User: The target is a bacterial YCII-related domain-containing protein.
Target sequence: MRYCLLLTAPEPAAGEISEEEMTSFQQAYQSYAASLEAAGVLRSADVLHPSSATTTVSMRTGSLQVQDGPFADTKEALAGVFVIDVADLDAALAWAEQCPGAQYGTIEIRPTAAAFLDGAWVR
Starting nanobody, numbered sequentially: QVKLEESGGGLVQAGGSLRLSCAASGSTSSIFIMGWFRQAPGKEREFVADIFWSGGSTYYADSVKGRFTIYRDNYKNTVYLQMNSLKPEDTAVYYCNALTLPLFRSYWGQGTQVTVSS

Model: The structures and binding effects here all come from prediction, and none is measured.

User: Does F104L hurt the nanobody's binding?

Model: Yes, it is predicted to hurt badly. The binder's Phe104, in CDR3, lies against the target's Ser24, Phe25, Ala28, Pro100 and Tyr104, and its backbone hydrogen-bonds to Ser24. With leucine, the complex cannot be modelled reliably. The starting arrangement may depend on that broad ring, so Phe104 stays.

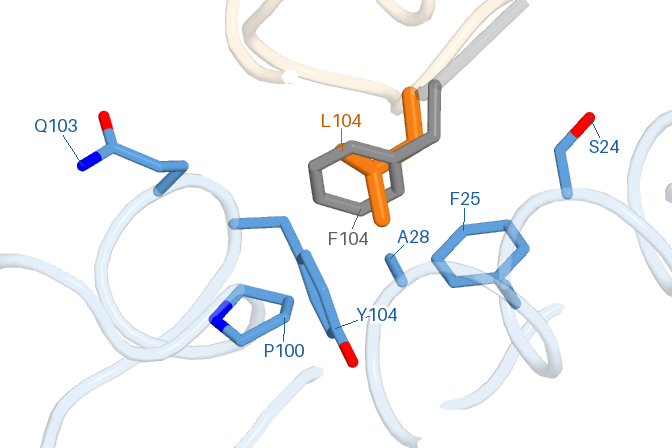
F104L beside the target's Ser24, Phe25 and Tyr104, with the old side chain gray, the new one orange and target residues blue. Throughout, dashed lines are the polar contacts of just the one model drawn; the text counts only contacts that most of the models share.

User: What happens to binding when the binder carries L99P/L101V?

Model: Predicted binding improves, and this mutant becomes the parent sequence. In CDR3, Leu99 touches the target's Gln27 and Ala28, whereas Pro99 meets Ser24 and Phe25. Val101 keeps Leu101's contact with the target's Gln103 and adds Phe25 and Tyr104.

The binder also shifts. Its Phe32, Phe47 and Tyr59 reach the target's Phe25, Gln27 and Ser31, respectively, while Leu103 leaves Phe25 and hydrogen bonds to Gln27 and Ser24 disappear. Closer nonpolar packing around Phe25 may outweigh those losses, though neither mutation can be credited alone.

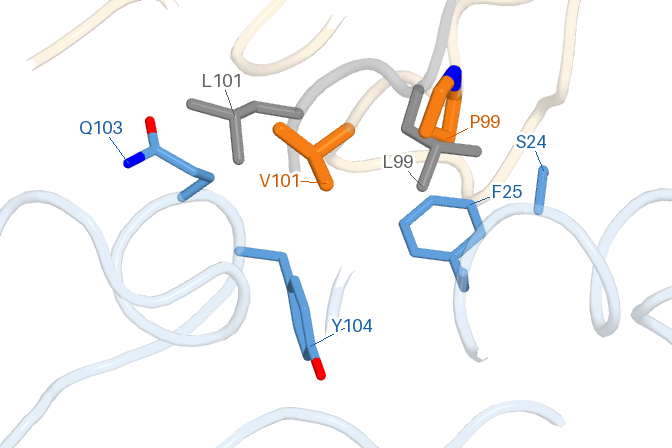
L99P/L101V near the target's Ser24, Phe25, Gln103 and Tyr104, with the old binder laid onto the new pose.

User: Is the effect of D50S/V101N on affinity positive, negative, or null?

Model: Strongly negative, by prediction. In the parent sequence, CDR2's Asp50 hydrogen-bonds to the target's Ser31, and Val101 sits against Phe25, Gln103 and Tyr104. No dependable arrangement emerges for the mutant. Serine may be too short to keep the bond, and asparagine's polar amide may suit the aromatic patch poorly.

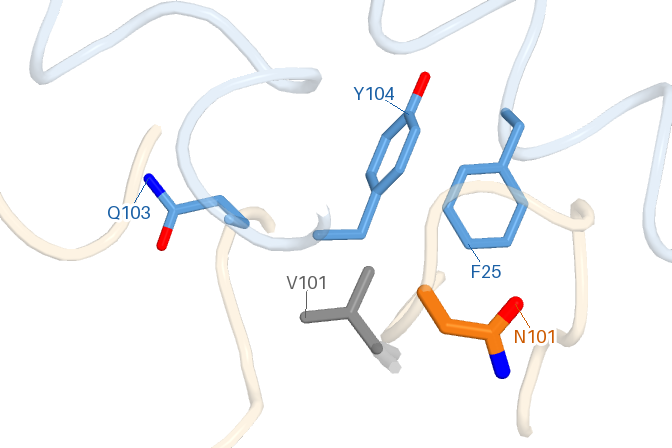
V101N, overlaid on the parent pose, with the target's Phe25, Gln103 and Tyr104.

User: Can you tell me how binding shifts, if at all, with F52Y/F104V?

Model: It shifts far downward in the prediction. The binder's Phe52, in CDR2, contacts the target's Ser31, Tyr32, Gln98 and Pro100, while Phe104 now rests by Pro12, Ile17, Phe25 and Tyr104. The mutant's placement is uncertain. Tyrosine's hydroxyl could crowd the first site, or valine could be too short for the second.

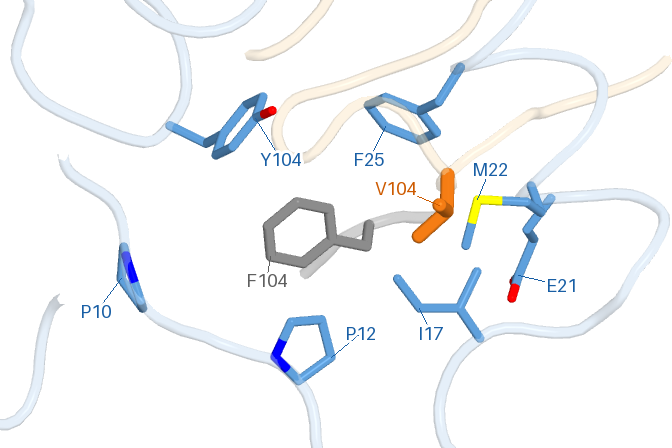
F104V, overlaid on the parent pose, among the target's Pro12, Ile17, Phe25 and Tyr104.

User: Which direction does binding move with P99L/V101F?

Model: Sharply downward, as modelled. The mutations replace Pro99, which touches the target's Ser24 and Phe25, and Val101, which touches Phe25, Gln103 and Tyr104. There are no trustworthy new contacts to compare. Losing proline's rigidity may unsettle CDR3, but its share cannot be separated from the phenylalanine's.

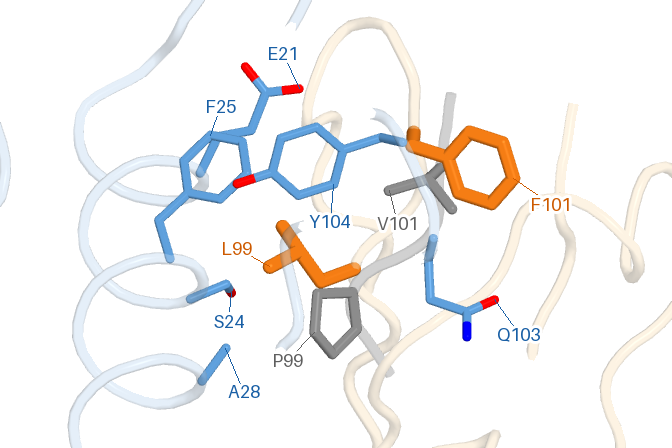
P99L/V101F with the target's Ser24, Phe25, Gln103 and Tyr104.

User: Verdict on F104L/S106L?

Model: Highly detrimental to predicted binding. In the parent sequence, Phe104 covers the target's Pro12, Ile17, Phe25 and Tyr104, while Ser106, also in CDR3, touches Glu21 and hydrogen-bonds to Ser24. The mutant finds no convincing fit. A bulky, greasy leucine at 106 may sit badly against that polar stretch of helix, although both positions change.

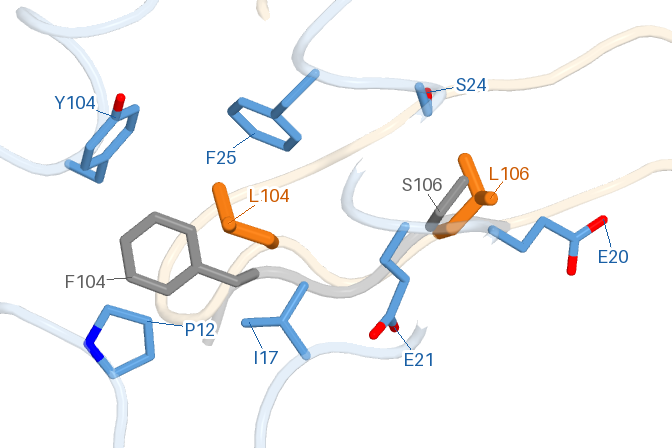
F104L/S106L near the target's Ile17, Glu21, Ser24 and Phe25.

User: Does F32M/F52L hurt binding?

Model: Yes, predicted binding falls. The binder's Phe32, in CDR1, meets the target's Phe25, Ala28, Pro100 and Gln103, and Phe52 meets Ser31, Tyr32, Gln98 and Pro100. The mutant cannot be placed with confidence. Both replacements remain hydrophobic, which suggests that the flat shape of at least one ring matters.

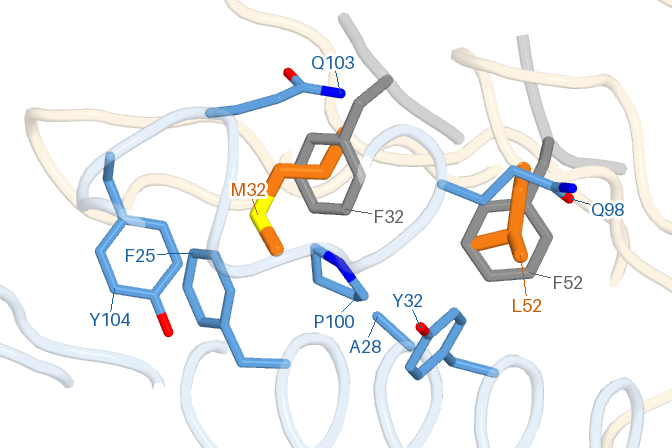
F32M/F52L with the target's Phe25, Tyr32, Gln98 and Pro100.

User: What happens to binding with Y59F/S106N?

Model: It is expected to deteriorate. In CDR2, Phe59 keeps Tyr59's contacts with the target's Gln30, Ser31 and Ala34. Asn106 preserves serine's Glu21 contact and Ser24 hydrogen bond, and adds a bond to the Glu20 backbone. These contacts do not explain the decline, and an extra hydrogen bond evidently guarantees nothing.

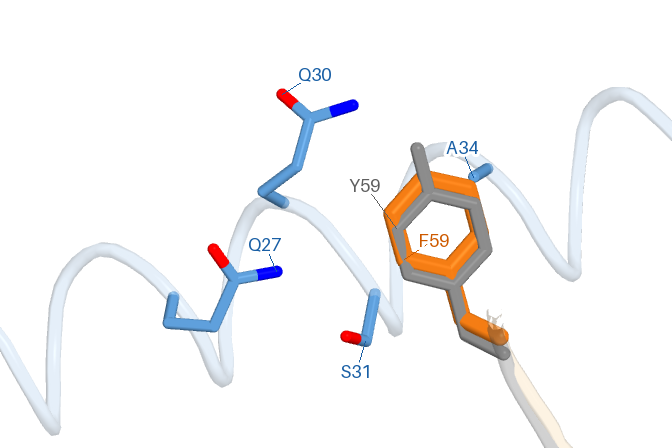
Y59F beside the target's Gln27, Gln30, Ser31 and Ala34.

User: Is the effect of F32I positive, negative, or null?

Model: Negative for computed affinity. The binder's Ile32 still touches the target's Phe25 and Pro100, but loses the phenylalanine's contacts with Ala28 and Gln103. This single mutation suggests that the ring spans the space between two target helices better than a compact, branched side chain can.

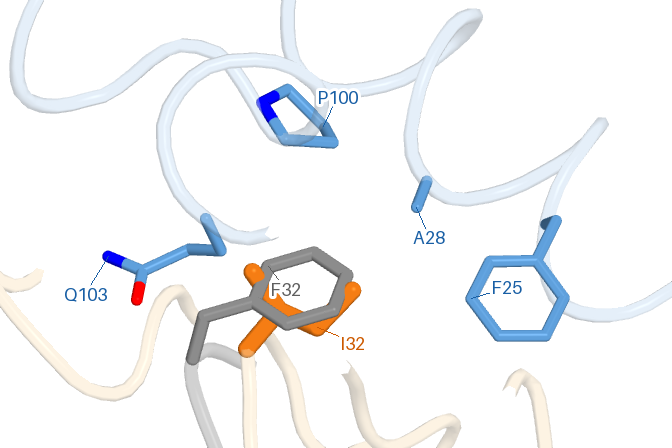
F32I with the target's Phe25, Ala28, Pro100 and Gln103.

User: How does binding shift, if at all, with P99L/S106Q?

Model: The prediction shifts downward. Leu99 contacts the target's Ser24, Gln27 and Ala28, giving up proline's contact with Phe25. Gln106 keeps the hydrogen bond to Ser24 but leaves Glu21.

The binder moves too. Its Phe104 gains the target's Ala28 and Pro100, and Ser57 forms a backbone hydrogen bond with Gln98, but Phe32 and Val101 lose Phe25, and Phe47 loses Gln27. This partial return toward the starting arrangement plausibly costs the grip on Phe25.

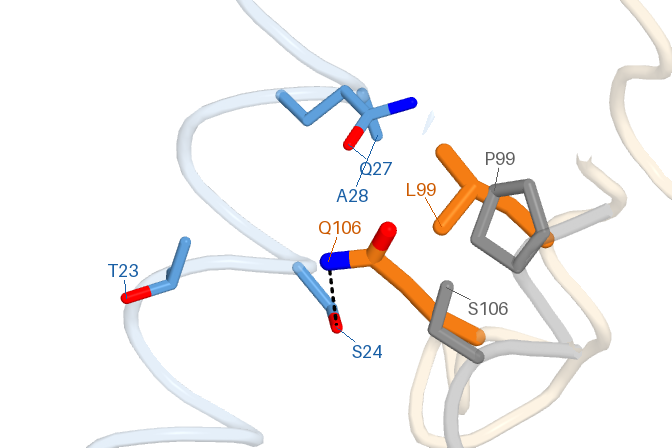
P99L/S106Q near the target's Ser24, Gln27 and Ala28, with the old binder laid onto the new pose.

User: Which direction does binding move with I33M/S106Y?

Model: Steeply downward, according to the prediction. CDR1's Ile33 normally touches the target's Ala28, and Ser106 sits against Glu21 and Ser24. The mutant's binding mode is unresolved. Tyrosine may be too large so close to the helix, though the longer methionine could also contribute.

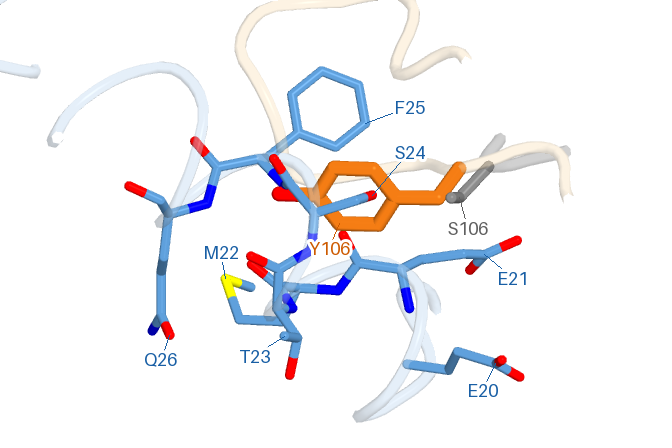
S106Y, overlaid on the parent pose, beside the target's Glu20, Glu21 and Ser24.

User: Verdict on F104L/S106A?

Model: Beneficial to predicted binding, so this is the new parent sequence. Leu104 retains the target's Ile17, Phe25 and Tyr104 but loses Pro12. Ala106 keeps Glu21 and gives up the Ser24 hydrogen bond. Those losses do not explain a gain.

Still, this mutant differs from F104L/S106L only at 106, where alanine is clearly preferred to leucine, probably because space is tight. It also shows that leucine can serve at 104, despite its poor showing in the starting sequence.

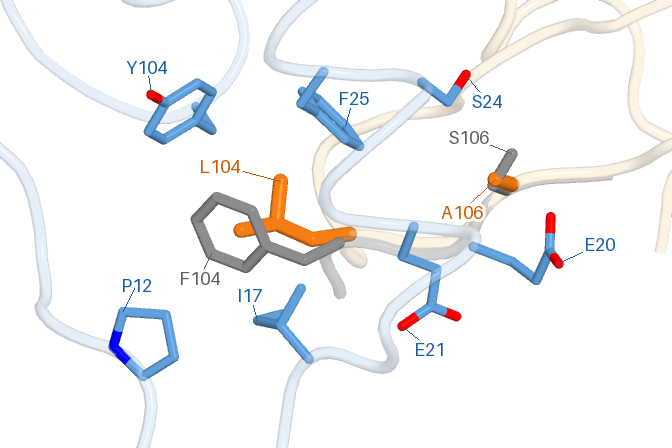
F104L/S106A near the target's Ile17, Glu21, Phe25 and Tyr104.

User: Does V101Y hurt binding?

Model: No, predicted binding is essentially unchanged, and Val101 stays. Tyrosine touches the same target residues, Phe25, Gln103 and Tyr104. Nearby, the binder's Phe32 trades the target's Phe25 and Ala28 for Gln98 and Cys99, its Pro102 gains Tyr104, and its Leu104 loses Ile17. The exchanges seem to cancel. Since a ring fits here, bulk at 101 alone is an unlikely explanation for P99L/V101F.

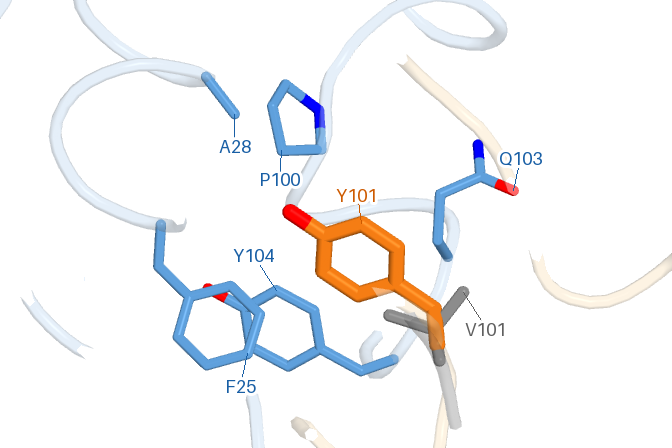
V101Y with the target's Phe25, Gln103 and Tyr104.

User: What happens to binding with P99L/T100L?

Model: It is predicted to deteriorate greatly. The binder's Pro99 rests on the target's Ser24 and Phe25, while its CDR3 neighbor Thr100 only grazes Phe25. No credible complex results from the double leucine. Every mutant restoring Leu99 fares worse, consistent with proline shaping the loop, but each also carries a second mutation.

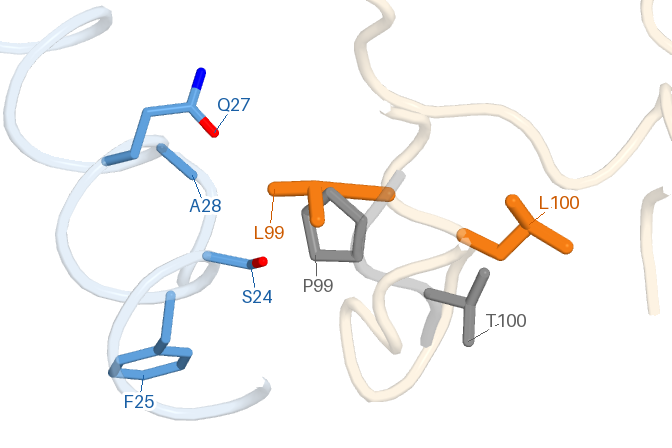
P99L/T100L beside the target's Ser24, Phe25, Gln27 and Ala28.

User: Is the effect of L104R positive, negative, or null?

Model: Positive for predicted affinity, making this the parent sequence. Arg104 gives up leucine's contact with the target's Ile17, keeps Phe25 and Tyr104, and hydrogen-bonds to the backbone of Pro10. Arginine probably suits the site because its long stem can lie against the aromatic rings while its polar tip reaches a loop carbonyl.

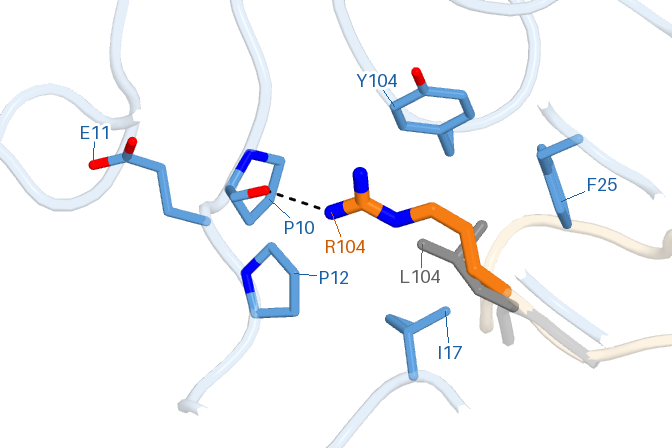
L104R among the target's Pro10, Ile17, Phe25 and Tyr104.

User: How does binding shift, if at all, with S57Q/R104V?

Model: It shifts far downward in the prediction. The parent's Ser57, in CDR2, hydrogen-bonds to the target's Gln98, and Arg104 links Pro10, Phe25 and Tyr104. The mutant has no reliable placement. Valine lacks arginine's reach and hydrogen-bonding tip, and glutamine may overshoot serine's partner, so either could be responsible.

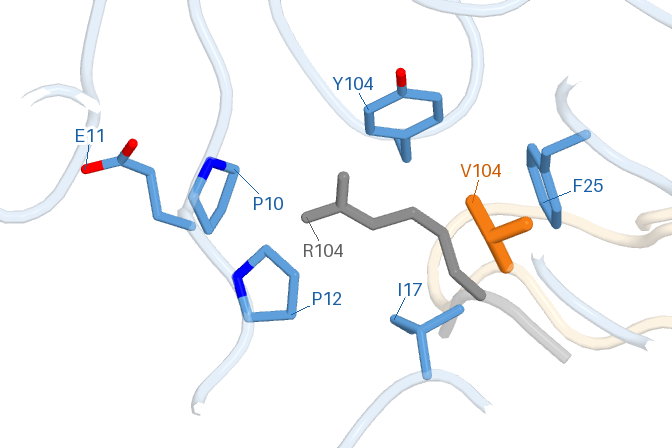
R104V, overlaid on the parent pose, with the target's Pro10, Phe25 and Tyr104.

User: Which design comes out best overall?

Model: The one carrying L99P/L101V/F104R/S106A relative to the start. It is predicted to bind far better, and its interface is modelled with confidence.
Final sequence: QVKLEESGGGLVQAGGSLRLSCAASGSTSSIFIMGWFRQAPGKEREFVADIFWSGGSTYYADSVKGRFTIYRDNYKNTVYLQMNSLKPEDTAVYYCNAPTVPLRRAYWGQGTQVTVSS

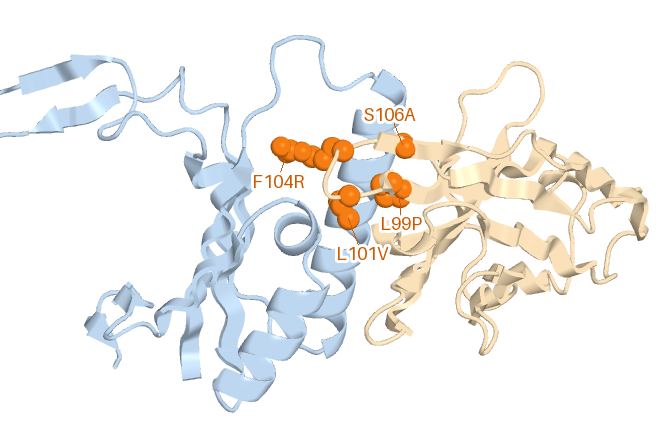
The whole final complex, with the target pale blue, the binder pale orange and side chains that differ from the start as orange spheres.

User: What does this target want from a binder?

Model: The predictions favor close packing around the target's Phe25 and the adjoining Pro100, Gln103 and Tyr104. On the binder, that means phenylalanine at 32, proline at 99, and valine or tyrosine at 101. Position 104 does best with arginine, long enough to cover the rings and reach the Pro10 backbone. Position 106 favors a small side chain, alanine in the best design.

The predictions also support keeping the binder's Ile33 against the target's Ala28 and Phe52 against Tyr32, along with hydrogen bonds from Asp50 to Ser31, Ser57 to Gln98 and Tyr59 to Gln30, though none of these is changed alone. The final model's framework contributes too: Phe37 and Phe47 meet the target's Gln27, and Arg45 forms a salt bridge with Glu20.

The clearest things to avoid are isoleucine at 32 and leucine at 106. Other residues larger than serine at 106, a return to Leu99, asparagine at 101 and valine at 104 also look unfavorable, although that evidence comes only from paired mutations.